The target is a LytTR family transcriptional regulator from Eubacteriales.

Target sequence: MQVEVKIDENVKDPKIIIVADKMTDEIGALVQSLSASYPKVIAGFSGDEVRLLEESEIVRIYAANQKVYAQTAKREYILRPRLYELEERLNKRLFVRISNSEIINLKKIVRLDLSMSGTICVELNNHTTAYVSRRYVTKIKQALGI

Starting antibody Fv, numbered sequentially along each chain: VH: QVQLQQPGTDLVKPGASVKLSCKASGYGIKFLTMHWVKQRPGQGLEWIGNIFLILGDTNQNEKFKNKATLTVDKSSSTAYMHLSSLTSEDSAVYYCAIGSGKLEYWGQGTTLTVSS VL: DIVMTQSQKFMSTSVGDRVSVTCKASQNVNKYVAWYQQKPGQSPKALIYSASNRYSGVPDRFTGSGSGTDFTLTISDVQSEDLTEYFCEQYYDEPYTFGGGTKLEIK

Here is the predicted structure of the unmutated complex.
Amino acid sequence: MQVEVKIDENVKDPKIIIVADKMTDEIGALVQSLSASYPKVIAGFSGDEVRLLEESEIVRIYAANQKVYAQTAKREYILRPRLYELEERLNKRLFVRISNSEIINLKKIVRLDLSMSGTICVELNNHTTAYVSRRYVTKIKQALGI
Amino acid sequence: QVQLQQPGTDLVKPGASVKLSCKASGYGIKFLTMHWVKQRPGQGLEWIGNIFLILGDTNQNEKFKNKATLTVDKSSSTAYMHLSSLTSEDSAVYYCAIGSGKLEYWGQGTTLTVSS
Amino acid sequence: DIVMTQSQKFMSTSVGDRVSVTCKASQNVNKYVAWYQQKPGQSPKALIYSASNRYSGVPDRFTGSGSGTDFTLTISDVQSEDLTEYFCEQYYDEPYTFGGGTKLEIK
Repeated sequence: MQVEVKIDENVKDPKIIIVADKMTDEIGALVQSLSASYPKVIAGFSGDEVRLLEESEIVRIYAANQKVYAQTAKREYILRPRLYELEERLNKRLFVRISNSEIINLKKIVRLDLSMSGTICVELNNHTTAYVSRRYVTKIKQALGI
Repeated sequence: QVQLQQPGTDLVKPGASVKLSCKASGYGIKFLTMHWVKQRPGQGLEWIGNIFLILGDTNQNEKFKNKATLTVDKSSSTAYMHLSSLTSEDSAVYYCAIGSGKLEYWGQGTTLTVSS
Repeated sequence: DIVMTQSQKFMSTSVGDRVSVTCKASQNVNKYVAWYQQKPGQSPKALIYSASNRYSGVPDRFTGSGSGTDFTLTISDVQSEDLTEYFCEQYYDEPYTFGGGTKLEIK
């Protein structure tokens, strides 16, 4: 496999191009290795501080007061993307929208309460409680495999 | 009413592996998180990790990342903890417990003895 | 890791007395502290969660208090069955950690 690096002052974001006549097991393994080396991160703002948040540390994301917030285990950050942009960008195996104003990380759930009232109460590992609005109950059930 | 069933004792040789079980029963048990806790004789309690029973997602104390592996058989509601490379320091009572971090329901514990 | 310290390993008391078991966290854990009772040869039994809330079936003589770093389990009108061991736990942040235990003894 030949490796070439081309520097172009007009390129804003670097990209990797694999040129081959067909998909092979070796190419599939290379793509997987590259994806594992560049995990998705989201810029979070807290006062004058900027931090790159990994998806694995985000517990929930919510909209309030015309801002979008991400909660980690210990801190809260302002995000610049809108909630619908985050819903499309985030790993759909990990994140599910539960209302017009909230997205949660499925790996941070410690308890579900599926009461007969037609809603789902979700307890998260940062001691917050989230409520799935009626429109989103089917979506979270599908994400949980229930 | 949550109930947790654990085997009472297990005796193993140093260097071996063991798989401890905890069978959970009760209404809505699969929507809860199970924790594993170690207690050595005359010593306190150590949190090993947990597993969210419906998804099988785990969180572990870094101290145990190379010692313990947590899994669940969802069809039988039985959780397992695999302990590897056993030494005498692994001799302890191992509890399973149900809770969100506060541990509301506890199994009776499995006493593991590692002896040559 | 958050360290939970129960400074007294043993405390002497008498039936009918009031006794307080203390637990100190190495950093602020808000109210996310639980208390457990453990009799010899038995698994722990949950008494208190969120620093002050009793579980159903736990006698009123068990009272939890505190927040932040300092927590207390108070047993009023001590009964003979209360002369056993007590542990605190923080569940504010992983890894969850326990105090070293306090044994209540006669006298």

The structures here are computed rather than measured, so every effect on binding is a prediction.

Might a variant with heavy-chain D57N and S100L and light-chain Y32H and Y91Q be expected to bind more poorly? Yes, much poorer binding is expected. Heavy-chain N57 trades a salt bridge with target K107 for a hydrogen bond to its backbone. Heavy-chain L100 lies against target R111, giving up serine's contact with V110 and hydrogen bond to E123. Light-chain H32 still touches target H127, while Q91 keeps only its backbone hydrogen bond there. No single edit can be blamed, and the starting design remains the parent sequence.

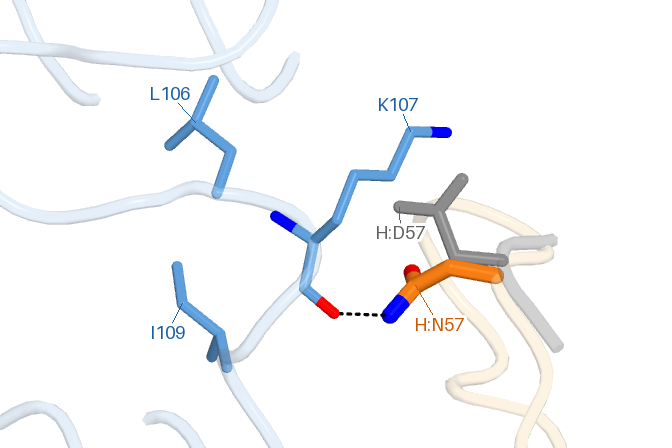
Heavy-chain D57N near target L106, K107 and I109, with the old side chain gray, the new one orange and target residues blue. Each close-up shows one of several predicted models, with close polar atoms joined by dashes; a bond that most other predictions lack is treated as absent in the text.

Is heavy-chain L103Q a gain-of-affinity substitution? No, it sharply reduces predicted affinity. This CDR-H3 leucine has no steady target contact, yet with glutamine the complex cannot be modeled reliably. Contacts do not explain the loss; perhaps the leucine supports the loop's shape.

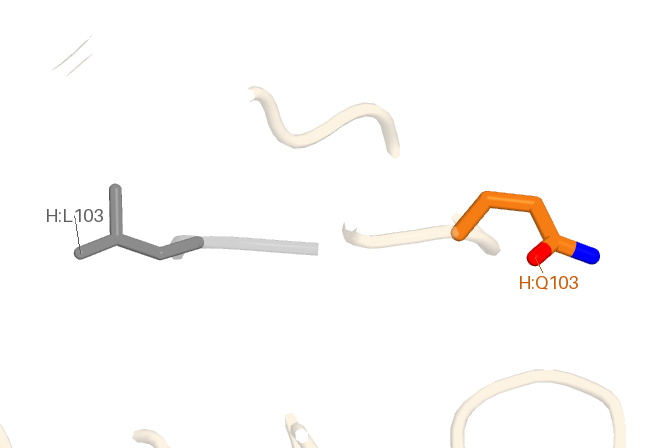
Heavy-chain L103Q laid onto the parent's pose, with no target residue close enough to draw.

Suppose someone swapped in heavy-chain S100G. Would that be an upgrade for binding? No, a predicted downgrade. Serine rests on target V110 and hydrogen-bonds to E123, whereas glycine only grazes V110. Heavy-chain F52 also loses touch with V110, and D57 loses its salt bridge. Removing the side chain may loosen both CDR-H3 and the surrounding fit.

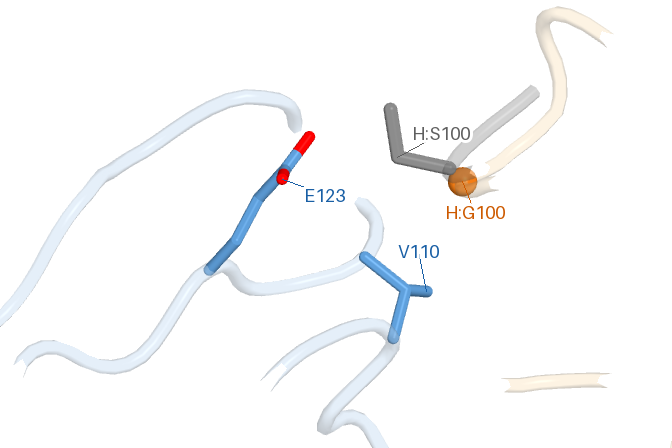
Heavy-chain S100G with target V110 and E123.

Might combining heavy-chain F31Y, F52I and L55Q with light-chain Y32H be expected to weaken binding? Yes, it should be far weaker, and no dependable pose emerges. In the parent sequence, heavy-chain F31 contacts target L112, L114 and I146, F52 covers I109, V110 and L112, and L55 meets L106 and L144. Adding polar groups and removing a ring plausibly suits this hydrophobic surface badly, though the effects, including that of the light-chain edit beside target H127, cannot be separated.

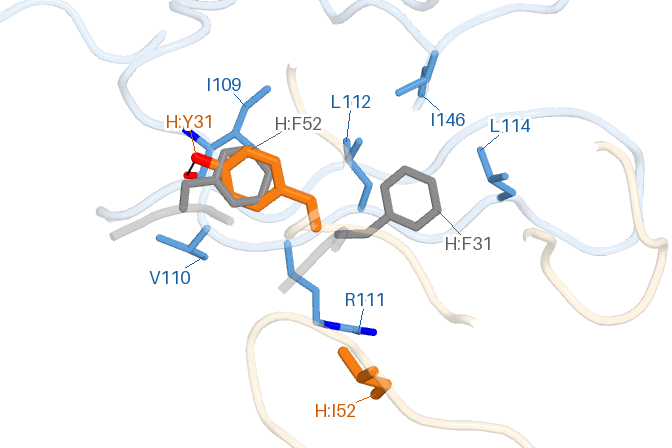
Heavy-chain F31Y and F52I with target I109, V110, R111, L112, L114 and I146.

Does heavy-chain D57S count as a gain-of-affinity substitution? Yes, predicted affinity improves. Serine in this CDR-H2 position still leans on target K107 but has no salt bridge, and the hydrogen bond from heavy-chain S100 to target E123 also disappears. Lost contacts hardly explain a gain, though a small neutral residue may cost less to strip of water than aspartate. D57S joins the parent sequence.

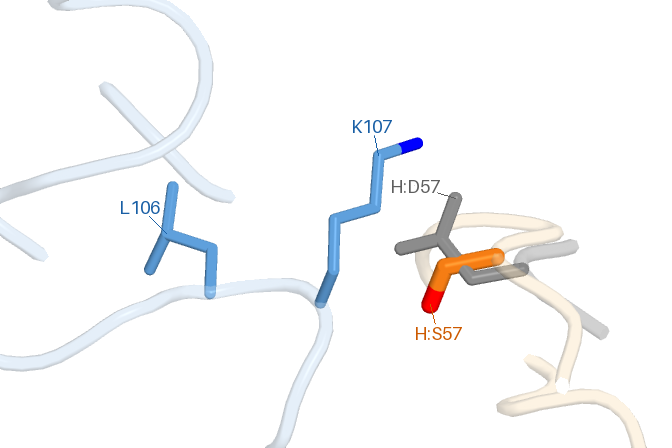
Heavy-chain D57S with target L106 and K107.

Suppose heavy-chain F31I, T33I, F52V and N59T went in together. Would that be an upgrade? No, a steep predicted downgrade, with no trustworthy pose. The edits remove two rings from the hydrophobic patch around target L112, along with the heavy-chain T33 hydroxyl that presumably makes the hydrogen bond to the target V110 backbone. Heavy-chain N59 only brushes target K107, K108 and N125 beforehand. Any of these may matter, but simply staying hydrophobic seems insufficient.

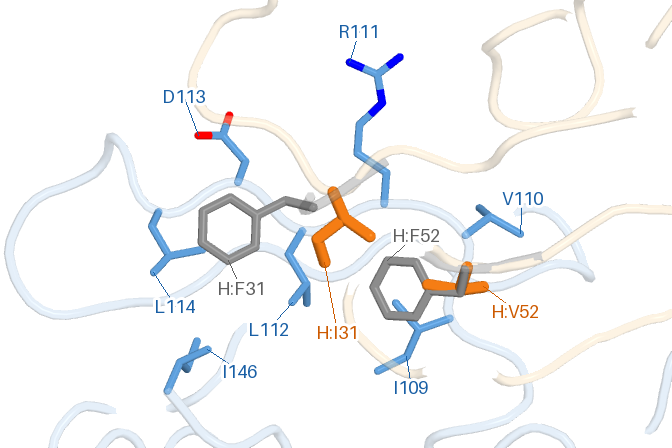
Heavy-chain F31I and F52V laid onto the parent's pose, with target I109 through L114 and I146.

Might the light-chain Y91F variant be expected to bind the target more poorly? No; binding should be similar. Like tyrosine, phenylalanine sits against target H127 and keeps the backbone hydrogen bond to it, so the hydroxyl appears dispensable. Light-chain D93 loses some contact with target K74. The parent sequence keeps Y91.

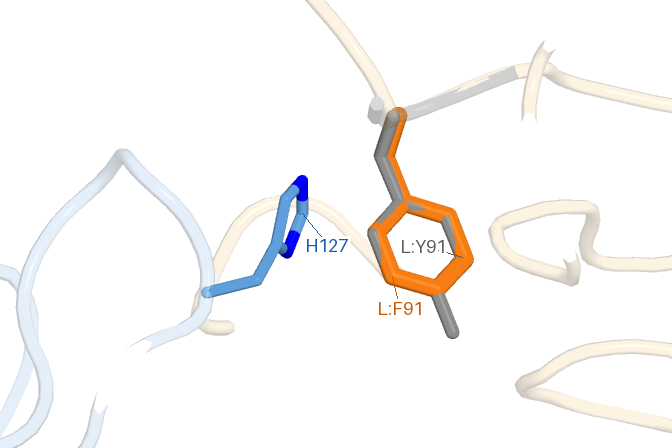
Light-chain Y91F with target H127.

Is the set of heavy-chain T33Y, L55F and S57E plus light-chain Y32H a gain in affinity? No, predicted affinity falls steeply, and the pose becomes uncertain. Bulky rings replace heavy-chain T33, at target V110, and L55, at target L106 and L144, so crowding is possible. Glutamate returns a negative charge to the position beside target K107, and histidine shrinks the ring that meets target H127. Their individual effects are unknown.

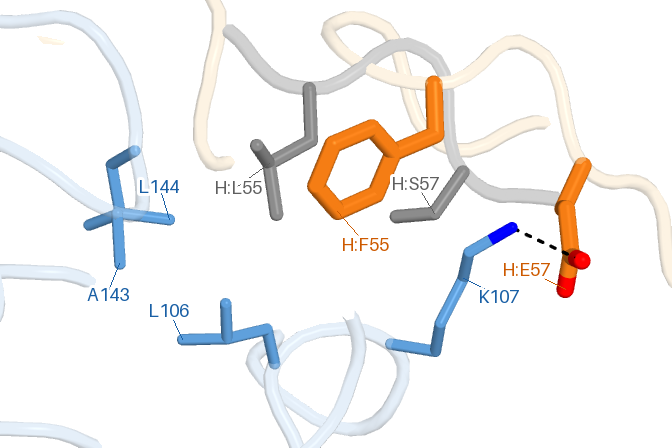
Heavy-chain L55F and S57E with target L106, K107, A143 and L144.

Suppose someone tried heavy-chain S100H. Would binding benefit? No, a large downgrade is predicted. Serine's contact with target V110 vanishes, and histidine only skims E123. Taken with the glycine result, this suggests a site that suits a small side chain but has little room for a ring.

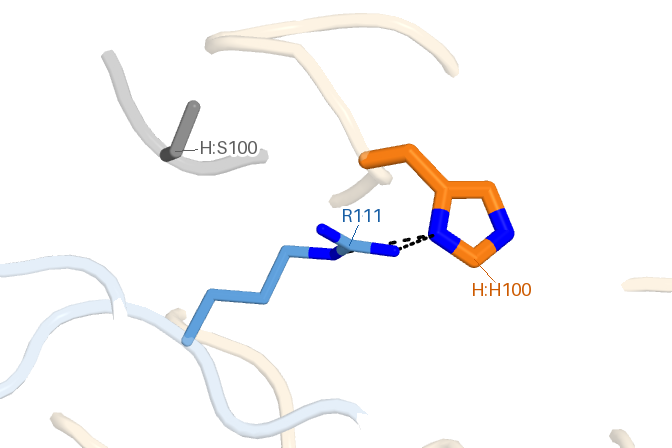
Heavy-chain S100H with target R111, the parent laid onto the variant's pose.

Might light-chain Y91L be expected to bind more poorly? Yes, poorer binding is expected. The backbone hydrogen bond to target H127 survives, but the side chain no longer nestles against it. Since phenylalanine preserves both that contact and predicted binding, the flat aromatic ring is probably what counts.

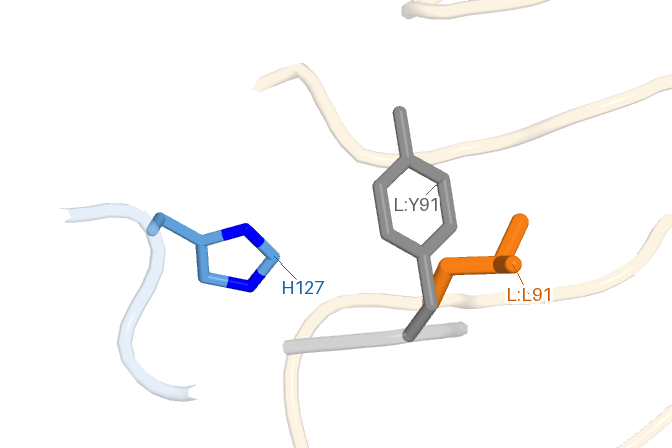
Light-chain Y91L with target H127.

Is heavy-chain F52W an affinity-raising substitution? No, it greatly reduces predicted affinity. Tryptophan keeps target I109 and L112 and reaches L144, as heavy-chain I54 now does too. However, both it and heavy-chain T33 stop packing against target V110. The larger ring seems to disturb the close fit along this target strand.

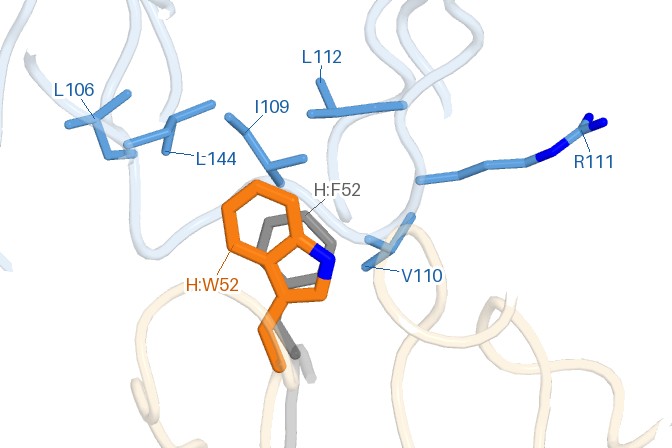
Heavy-chain F52W with target L106, I109, V110, R111, L112 and L144.

Suppose someone swapped in heavy-chain I54L. Would that be an upgrade for binding? Yes, a predicted upgrade. Isoleucine touches only target I146, while leucine spans L144 and I146. Branching farther from the backbone apparently lets a side chain of equal size cover more hydrophobic surface, without sacrificing the V110 contacts. I54L is carried into the parent sequence.

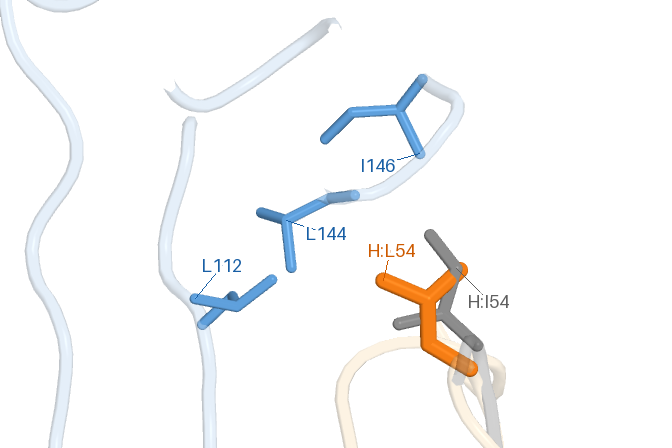
Heavy-chain I54L with target L112, L144 and I146.

Might a variant with heavy-chain K30Q, L32N and G101D and light-chain D93H be expected to bind more poorly? No; it should bind better. Heavy-chain N32 hydrogen-bonds to target R111, which leucine merely rests against. Heavy-chain D101 gains a hydrogen bond to target H127, despite sitting near the similarly charged E123, while position 30 makes no steady contact before or after. Light-chain H93 exchanges a salt bridge with target K74 for a hydrogen bond to the A73 backbone.

Elsewhere, heavy-chain E104 forms a salt bridge with target R111, heavy-chain S100 settles against that arginine, and light-chain Y92 packs against target H127. This richer polar network may explain the gain, but this step cannot apportion credit. All four edits enter the parent sequence.

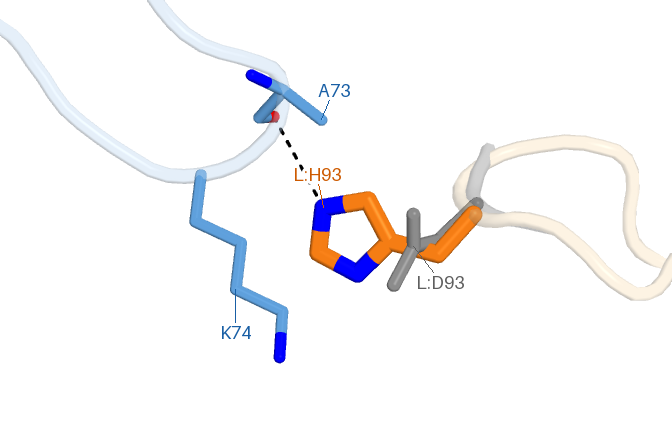
Light-chain D93H with target A73 and K74.

Is heavy-chain E104D a gain-of-affinity substitution? No, predicted affinity is about unchanged. The shorter acid retains the salt bridge with target R111. Heavy-chain N32 goes from hydrogen-bonding that arginine to simply touching it, and heavy-chain K102 brings a like charge nearby. Either acid seems to serve, and E104 stays.

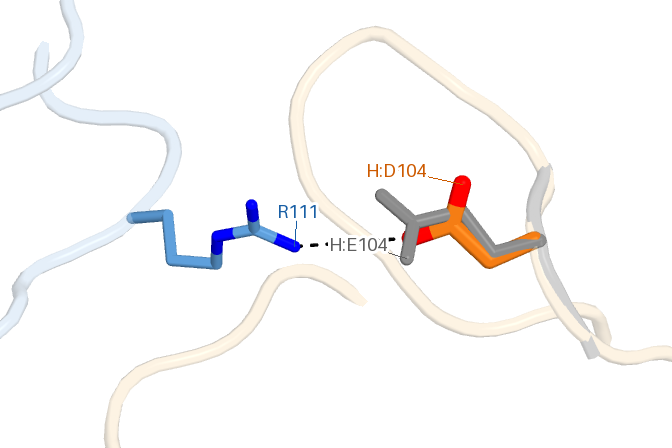
Heavy-chain E104D with target R111.

The best design carries heavy-chain K30Q, L32N, I54L, D57S and G101D and light-chain D93H. It has a confidently modeled interface and is predicted to bind far better than the start.

Final sequence: VH: QVQLQQPGTDLVKPGASVKLSCKASGYGIQFNTMHWVKQRPGQGLEWIGNIFLLLGSTNQNEKFKNKATLTVDKSSSTAYMHLSSLTSEDSAVYYCAIGSDKLEYWGQGTTLTVSS VL: DIVMTQSQKFMSTSVGDRVSVTCKASQNVNKYVAWYQQKPGQSPKALIYSASNRYSGVPDRFTGSGSGTDFTLTISDVQSEDLTEYFCEQYYHEPYTFGGGTKLEIK

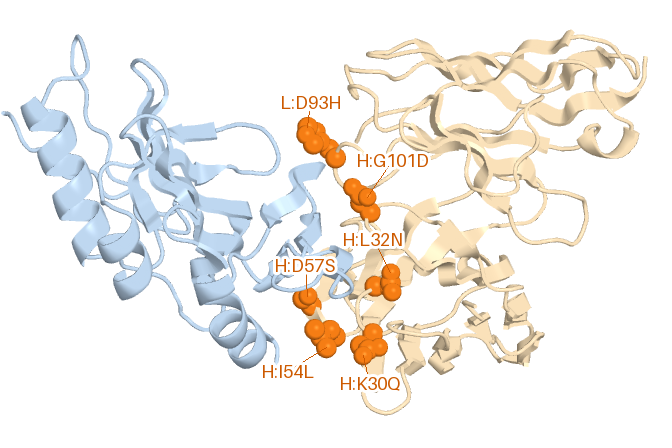
The whole final complex, with the target pale blue, the binder pale orange and side chains that differ from the start as orange spheres.

What does this target want from a binder? The predictions favor closely fitted hydrophobic side chains over target L106, I109, V110, L112, L114, L144 and I146, supplied by phenylalanines at heavy-chain 31 and 52 and leucines at 54 and 55. Heavy-chain F31 and T33 also hydrogen-bond to the backbone of target L112 and V110, respectively. Serine is preferred at heavy-chain 57 and 100. Target R111 appears to suit polar partners such as heavy-chain N32 and an acid at 104, while target H127 favors an aromatic ring at light-chain 91, accompanied by light-chain Y32 and Y92 and heavy-chain D101.

The predictions argue against tryptophan at heavy-chain 52, glycine or histidine at 100, glutamine at 103, leucine at light-chain 91, and changing several hydrophobic anchors at once. The salt bridges to target K107 and K74 appear dispensable.